The target is an ArsR family transcriptional regulator from Streptomyces.

Target sequence: MAKLRERKNYRRAVLRSLYGAVEHNRTEVSGTALRSELGLPDEDLSAACVYLADEGLISVEWTSHRTPAAVSLTHEGIRLMEEQEEREDRATADRARPND

Starting antibody Fv, with heavy chain (HC) and light chain (LC) each numbered sequentially: VH: EVQLVESGGGLVKPGGSLRLSCAASGFYLTGVRTHWVRQTPEKRLEWVATISAAIGKTYFPDSVKGRFTISRDNAKNSLYLQMNSLRAEDTAVYYCARNVLVLSPGGLPILDVWGQGTTVTVSS VL: DIVMTQTPLSLSVTPGQPASISCKSSQRIVDDDGDTQLNWYLQKPGQSPQLLIYYASNRVSGVPDRFSGSGSGTDFTLKISRVEAEDVGVYYCMQGDFYPLTFGGGTKVEIK

In silico complex, binder last:
Amino acid sequence: MAKLRERKNYRRAVLRSLYGAVEHNRTEVSGTALRSELGLPDEDLSAACVYLADEGLISVEWTSHRTPAAVSLTHEGIRLMEEQEEREDRATADRARPND
Amino acid sequence: EVQLVESGGGLVKPGGSLRLSCAASGFYLTGVRTHWVRQTPEKRLEWVATISAAIGKTYFPDSVKGRFTISRDNAKNSLYLQMNSLRAEDTAVYYCARNVLVLSPGGLPILDVWGQGTTVTVSS
Amino acid sequence: DIVMTQTPLSLSVTPGQPASISCKSSQRIVDDDGDTQLNWYLQKPGQSPQLLIYYASNRVSGVPDRFSGSGSGTDFTLKISRVEAEDVGVYYCMQGDFYPLTFGGGTKVEIK
Repeated sequence: MAKLRERKNYRRAVLRSLYGAVEHNRTEVSGTALRSELGLPDEDLSAACVYLADEGLISVEWTSHRTPAAVSLTHEGIRLMEEQEEREDRATADRARPND
Repeated sequence: EVQLVESGGGLVKPGGSLRLSCAASGFYLTGVRTHWVRQTPEKRLEWVATISAAIGKTYFPDSVKGRFTISRDNAKNSLYLQMNSLRAEDTAVYYCARNVLVLSPGGLPILDVWGQGTTVTVSS
Repeated sequence: DIVMTQTPLSLSVTPGQPASISCKSSQRIVDDDGDTQLNWYLQKPGQSPQLLIYYASNRVSGVPDRFSGSGSGTDFTLKISRVEAEDVGVYYCMQGDFYPLTFGGGTKVEIK
């Protein structure tokens, strides 16, 4: 269903949503909340979560219909997102000044 | 439903101060970069402020640097713009907007959700 | 700062006819990955801006395929193959490559 570029974007969106929740002291996001926020078809959301769980970046509780019931970042997922944000901030600072 | 709602606009005299609020729902502000963008009476769009996701680093153009601050209250999932030393040229509709989550990677500004705007008028 | 210049300032178009909007930047808009950080927004009357096109040519989901973006480097174009009444509003390009983020001056599209 989704193209390769779209599938990659869905994975990042899931990670960013969960990272935002961690920074609000929420360790877990319901599958319903995640689905509502991202607006993804169930198949695409489930595929993104399978991929991320296989990478060890998230932990997923599944429904009997193989959709996410509850999702949380692992410690490795949190570390990855912290590193990503630091890189984004460095790039922003560099692009705010000529020849920085 | 993903939504941003601005409030706090009004009439203020030159040299005055005003604090704008932006309430986010359907997503956590700490997960994305968010921005203030204003639209002048001439309908020109101007970027005014950015705050990074979790770390909360802030960025401003020279026109408002030192006069405006952007902040966030994570418990209320709300974004704020504190505007000091206001001038007539700050008169505008102020929008909050967020970086895309789903459409594209990274921290580069692709603004996919905007609020309805709040009007600030700076006049004697 | 990168200056974004849009032409024309306004268009009056017969329904069903094409429209073309130009956006020129004062310097190249290419990020470290070679991607063009040029976005197009539409502000319909009484509404806030809405994203139409990102990375110069990618349509947001739900945007009709009569909208197309093209260009690279400094010269960018938004085309509407057949203008409809719902396409009325002000179109803005925006560069997201360097801070300060800068917008074009806008192009007003009307039905005549």

All structures and outcomes here come from computation, not from measurement.

## Step 1: HC F27T and LC D32S

Predicted effect on affinity, HC F27T with LC D32S: detrimental. In the starting design, our first reference, HC F27 of CDR-H1 rests against target E37, and LC D32 of CDR-L1 forms a salt bridge with target R95. The variant cannot be placed reliably on the target. Losing either the ring or the negative charge could be responsible, and neither substitution is kept.

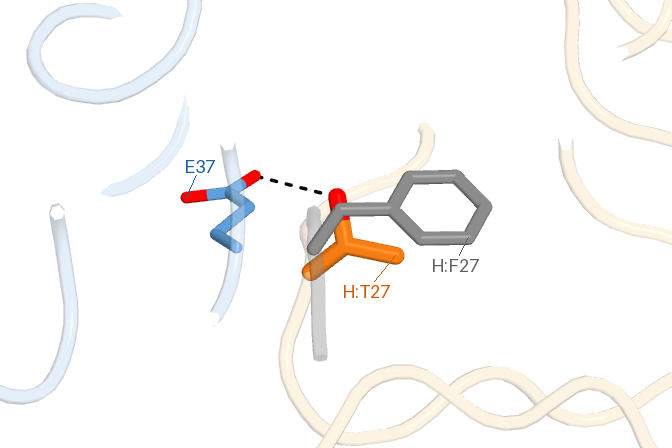
HC F27T beside target E37, with the old side chain gray, the new one orange and the target blue. Only one of the repeated predictions is pictured each time, with dashes for its possible hydrogen bonds; some don't hold up in repeat predictions, and the text doesn't count them.

## Step 2: HC G107S

Engineered into the reference, HC G107S is predicted to loosen binding. The backbone of this CDR-H3 glycine hydrogen-bonds to target E88, while the serine variant has no dependable pose. Glycine allows backbone angles that other residues resist, so serine may strain or crowd the loop. Glycine stays.

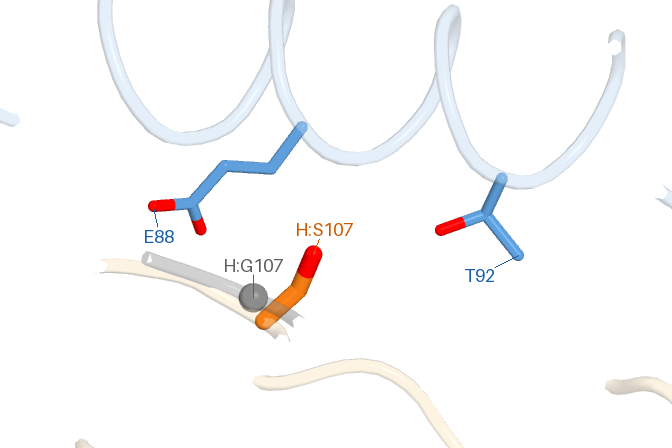
HC G107S with target E88 and T92.

## Step 3: HC T30I and LC F98H

There is reason to expect that HC T30I with LC F98H makes binding much weaker. HC T30 in CDR-H1 hydrogen-bonds to the backbone of target G20 and leans on target E23, while LC F98 in CDR-L3 lies against target R95. Isoleucine lacks threonine's hydroxyl, and histidine is smaller and more polar than phenylalanine. Either could matter, but the new contacts are uncertain. The reference stands.

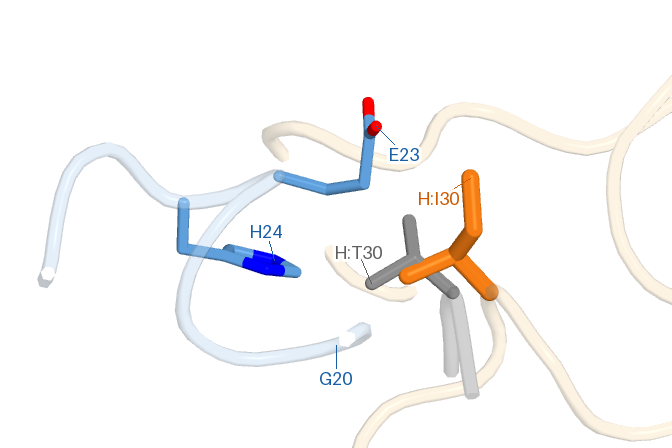
HC T30I near target G20, E23 and H24.

## Step 4: HC R33Y

Were the binder to take on HC R33Y, the expected result would be an improvement in binding. The CDR-H1 arginine forms a salt bridge with target D89 and hydrogen-bonds to target T92 and the backbone of E88. Tyrosine hydrogen-bonds to D89 and T92 and keeps the packing against T92.

Elsewhere, HC Y59 gains contact with target A96. HC A53 loses its backbone hydrogen bond to target E85, and target R95 loses its salt bridge with LC D97 and its packing with LC F98. The gain despite these losses suggests that a rigid ring with a hydroxyl fits this helix face better than a flexible cation. This variant becomes the reference.

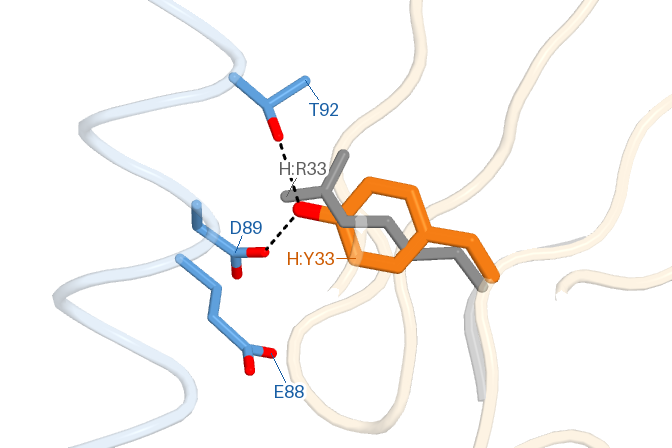
HC R33Y with target E88, D89 and T92.

## Step 5: LC Y99S

Our model estimates that LC Y99S greatly diminishes binding. This CDR-L3 tyrosine spreads across target T92, R95 and A96, neighbours on one helix face. No trustworthy arrangement emerges with serine, which retains a hydroxyl but is probably too short to cover that surface. Tyrosine stays.

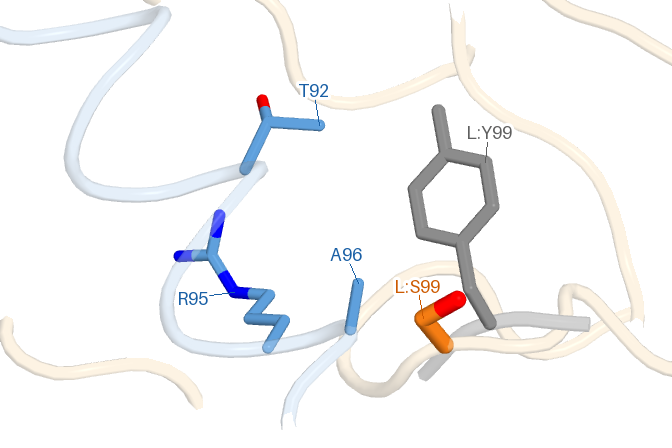
LC Y99S beside target T92, R95 and A96.

## Step 6: HC G31A and HC Y33L

Assessed with HC G31A and HC Y33L, the binder is predicted to fall far below the reference. HC G31 in CDR-H1 only grazes target R16 and G20, whereas HC Y33 hydrogen-bonds to target D89 and T92. Leucine's side chain cannot make those bonds, a plausible cause, but the variant's pose is unresolved and the two effects cannot be separated. The pair is dropped.

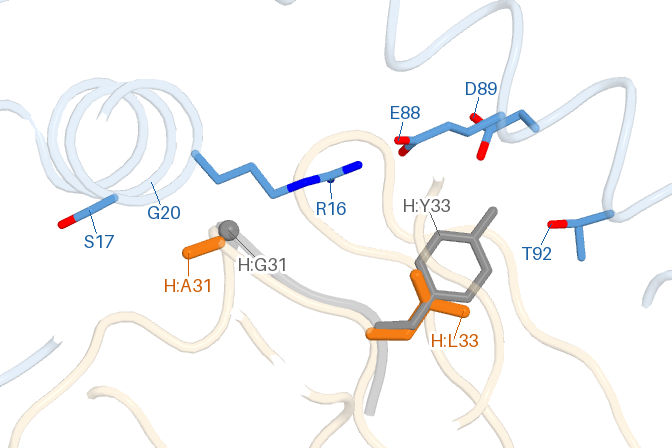
HC Y33L and HC G31A with target R16, S17, G20, E88, D89 and T92.

## Step 7: HC T30K and LC Y99R

Expected effect on affinity, HC T30K with LC Y99R: strongly detrimental. In the reference, HC T30 hydrogen-bonds to target H24 as well as the G20 backbone, and LC Y99 covers target T92, R95 and A96. The model cannot settle where the variant sits. Lysine may be too long for threonine's niche, and arginine may be repelled by target R95. Neither is kept.

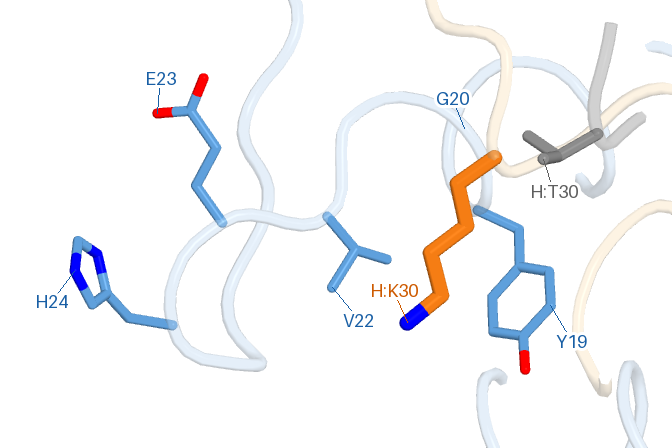
HC T30K among target Y19, G20, V22, E23 and H24.

## Step 8: HC S52Y and HC L108E

Built into the reference, HC S52Y and HC L108E sharply loosen modelled binding. HC S52 in CDR-H2 just brushes target E85 and D89, as HC L108 in CDR-H3 does target R95. Such faint contacts do not explain the loss, and the new geometry is unreliable. Tyrosine may lack room, or glutamate may be costly to bury even near an arginine. The reference is unchanged.

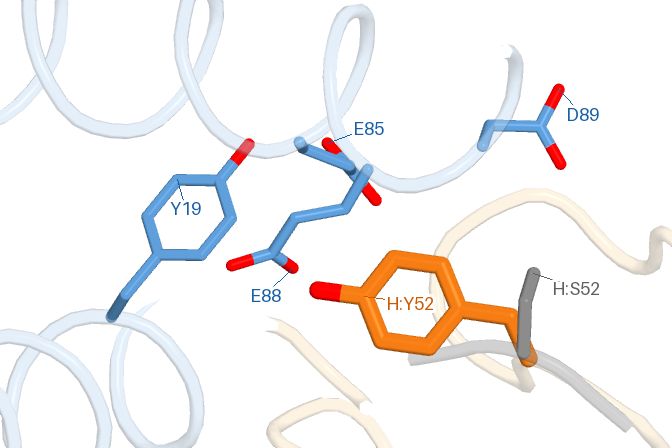
HC S52Y with target Y19, E85, E88 and D89.

## Step 9: HC F27V

There is reason to expect that HC F27V makes binding far weaker. The ring that meets target E37 is removed, and no clear bound arrangement remains. As in step 1, a short, branched residue replaces it, but here the substitution stands alone. Hydrophobicity by itself seems insufficient; the ring may supply reach or support CDR-H1. Phenylalanine stays.

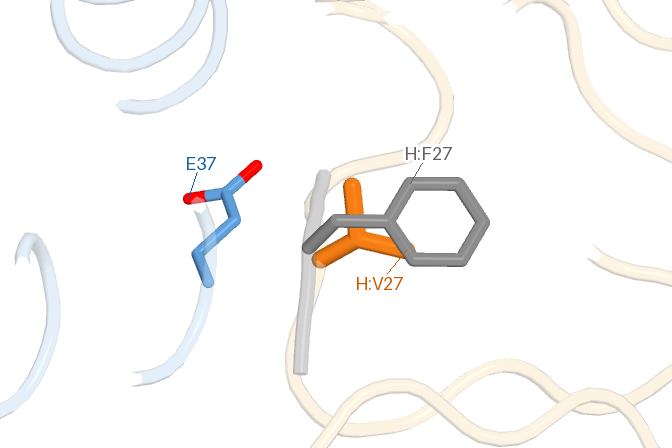
HC F27V beside target E37.

## Step 10: HC Y33D

Were the binder to take on HC Y33D, the predicted result would be a large loss of binding. Tyrosine hydrogen-bonds to target D89 and T92 and presses against the latter. Aspartate's placement is uncertain, but it would bring negative charge toward target E88 and D89 while offering little packing surface, both likely penalties. The reference holds.

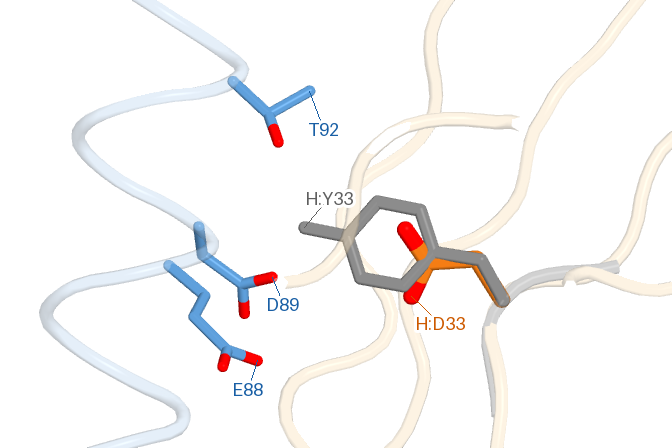
HC Y33D with target E88, D89 and T92.

## Step 11: HC Y28T

Our model estimates that HC Y28T severely diminishes binding. This CDR-H1 ring lies over target G20, A21 and H24 and reaches R26 in the adjoining loop. Small glycine and alanine leave a shallow patch on the helix that a flat ring can cover. Threonine probably cannot, though its contacts are undetermined. Tyrosine is retained.

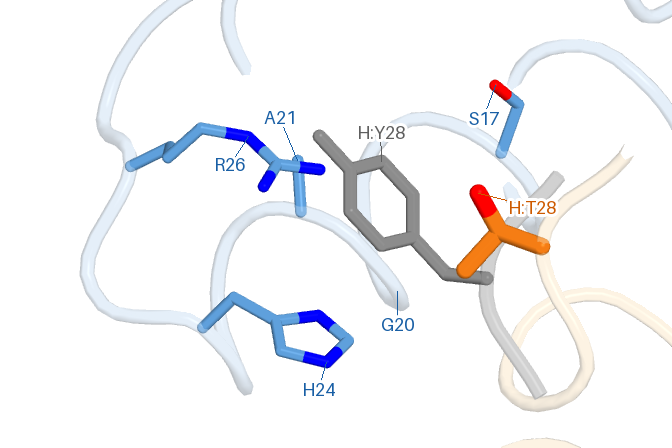
HC Y28T near target S17, G20, A21, H24 and R26.

## Step 12: HC V100S and HC L108Y

Assessed with HC V100S and HC L108Y, the binder far outperforms the reference in predicted binding. Both sit in CDR-H3. HC V100 has no steady target contact, and serine there only skims target R16. HC Y108 packs against target R95, which leucine hardly reaches.

Elsewhere, HC S52 gains a hydrogen bond to target D89, HC V102 meets target L40, and the HC S104 backbone hydrogen-bonds to target R16. Aromatic rings pair well with arginine, and serine may let the loop settle differently, so neither gets sole credit. Both enter the reference.

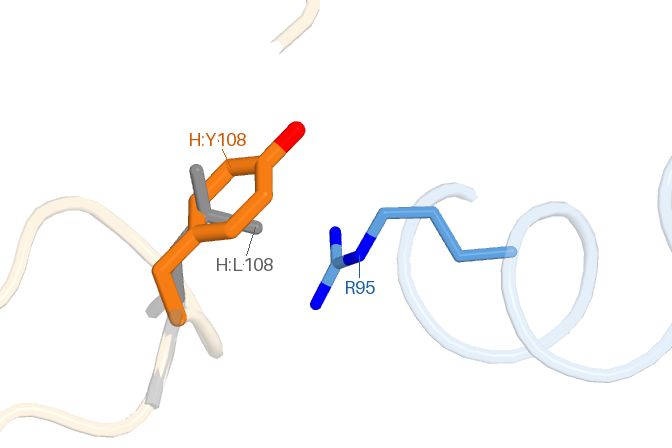
HC L108Y beside target R95.

## Step 13: HC A54Y and HC Y108K

Computed effect on affinity, HC A54Y with HC Y108K: highly detrimental. HC A54 in CDR-H2 nestles against target Y19 and E23, and its backbone hydrogen-bonds to target E85. Tyrosine contacts Y19 and E85 but loses that bond and the E23 contact. HC K108 scarcely meets target R95, whose charge it shares.

CDR-H1 also shifts: the HC Y28 and T30 backbones gain hydrogen bonds to target R16, while T30 loses its hold on target H24 and trades its bond to G20 for packing. Crowding, repulsion or both may be at work. The pair is discarded.

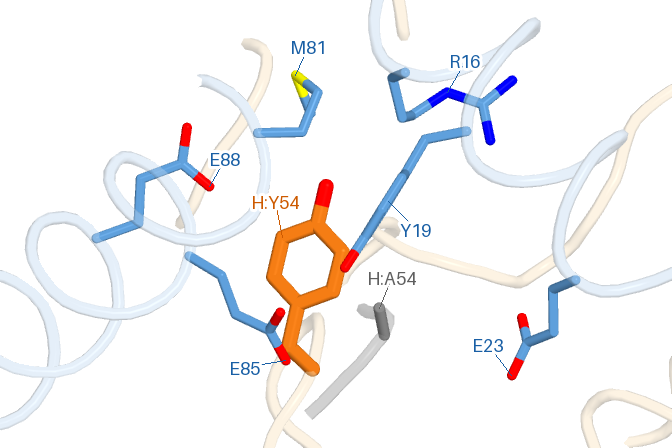
HC A54Y among target R16, Y19, E23, M81, E85 and E88.

## Step 14: HC S100D and HC S104I

Engineered into the reference, HC S100D and HC S104I are expected to loosen binding greatly. Both CDR-H3 serines meet target R16, HC S100 lightly and HC S104 through a backbone hydrogen bond. Aspartate finds no steady target partner despite its complementary charge, and isoleucine only grazes target R5 and N9.

HC L103 and P105 gain contacts with target N9, HC V102 moves from target L40 to L38, and HC S52 loses its bond to target D89. The loop appears to rearrange unfavorably, and both serines stay.

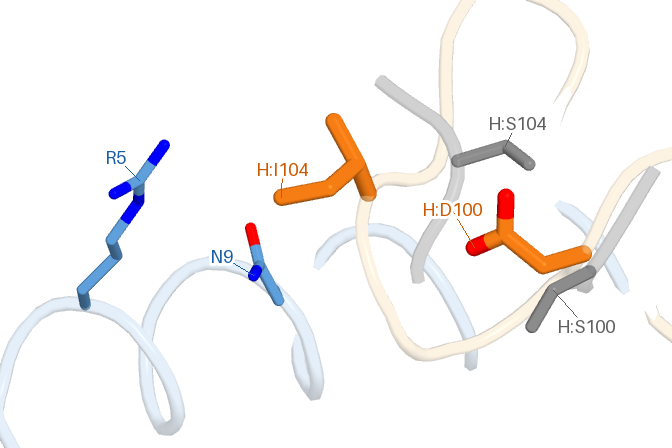
HC S104I and HC S100D with target R5 and N9.

## Step 15: HC G31A and LC D97L

There is reason to expect that HC G31A with LC D97L makes binding stronger. Alanine adds target S17 to glycine's glancing contacts with R16 and G20. In CDR-L3, leucine keeps aspartate's backbone hydrogen bond to target R95. HC Y28 gains packing with target R26, and the HC V102 backbone bonds to target R12. Meanwhile, HC V102 leaves target L40 and HC Y33 loses its bond to target D89.

These exchanges do not clearly explain the gain. Alanine is tolerated here, which suggests, without proving, that HC Y33L drives the loss in step 6. Both substitutions are carried forward.

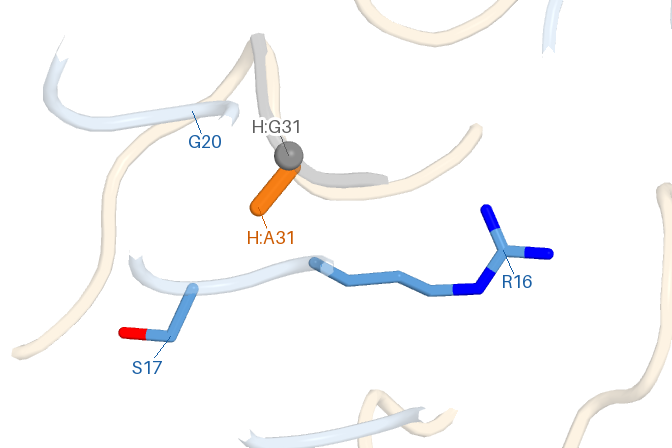
HC G31A near target R16, S17 and G20.

## What the predictions favor

The best design overall carries HC G31A, R33Y, V100S and L108Y with LC D97L. Its predicted binding is far better than that of the start, and its interface is modelled with confidence.

Final sequence: VH: EVQLVESGGGLVKPGGSLRLSCAASGFYLTAVYTHWVRQTPEKRLEWVATISAAIGKTYFPDSVKGRFTISRDNAKNSLYLQMNSLRAEDTAVYYCARNSLVLSPGGYPILDVWGQGTTVTVSS VL: DIVMTQTPLSLSVTPGQPASISCKSSQRIVDDDGDTQLNWYLQKPGQSPQLLIYYASNRVSGVPDRFSGSGSGTDFTLKISRVEAEDVGVYYCMQGLFYPLTFGGGTKVEIK

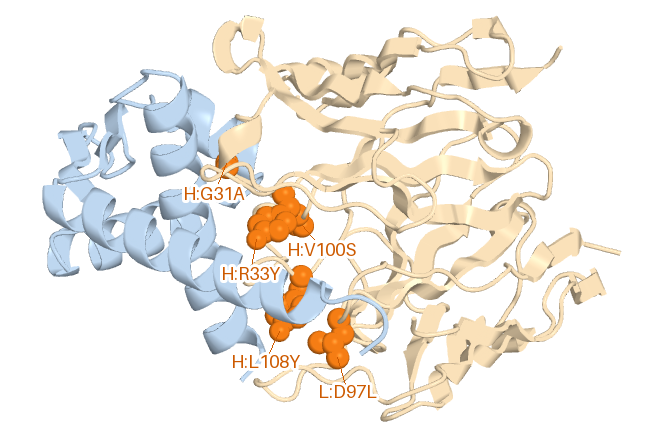
The whole final complex, with the target pale blue, the binder pale orange and side chains that differ from the start as orange spheres.

Along the target helix from D89 to A96, the predictions favor aromatic side chains. HC Y33 offers target T92 both packing and a hydrogen bond, HC Y59 and LC Y99 cover T92 and A96, and HC Y108 and LC F98 meet R95. Substitutions made alone support HC Y33 and LC Y99 most directly.

On the target's N-terminal helices, they favor rings at HC 27 and 28, against E37 and the patch from G20 to H24. Hydrophobic HC L101 and V102 also carry contacts in this region, though neither is varied. Glycine is preferred to serine at HC 107, and paired substitutions suggest compact residues elsewhere: threonine at HC 30, alanine at HC 54, and serine at HC 52, 100 and 104.

The predictions argue against shrinking the interface rings or placing an acid at HC 33, near target E88 and D89. More tentatively, they disfavor positive charge beside target R95 and bulk at the small CDR-H2 positions.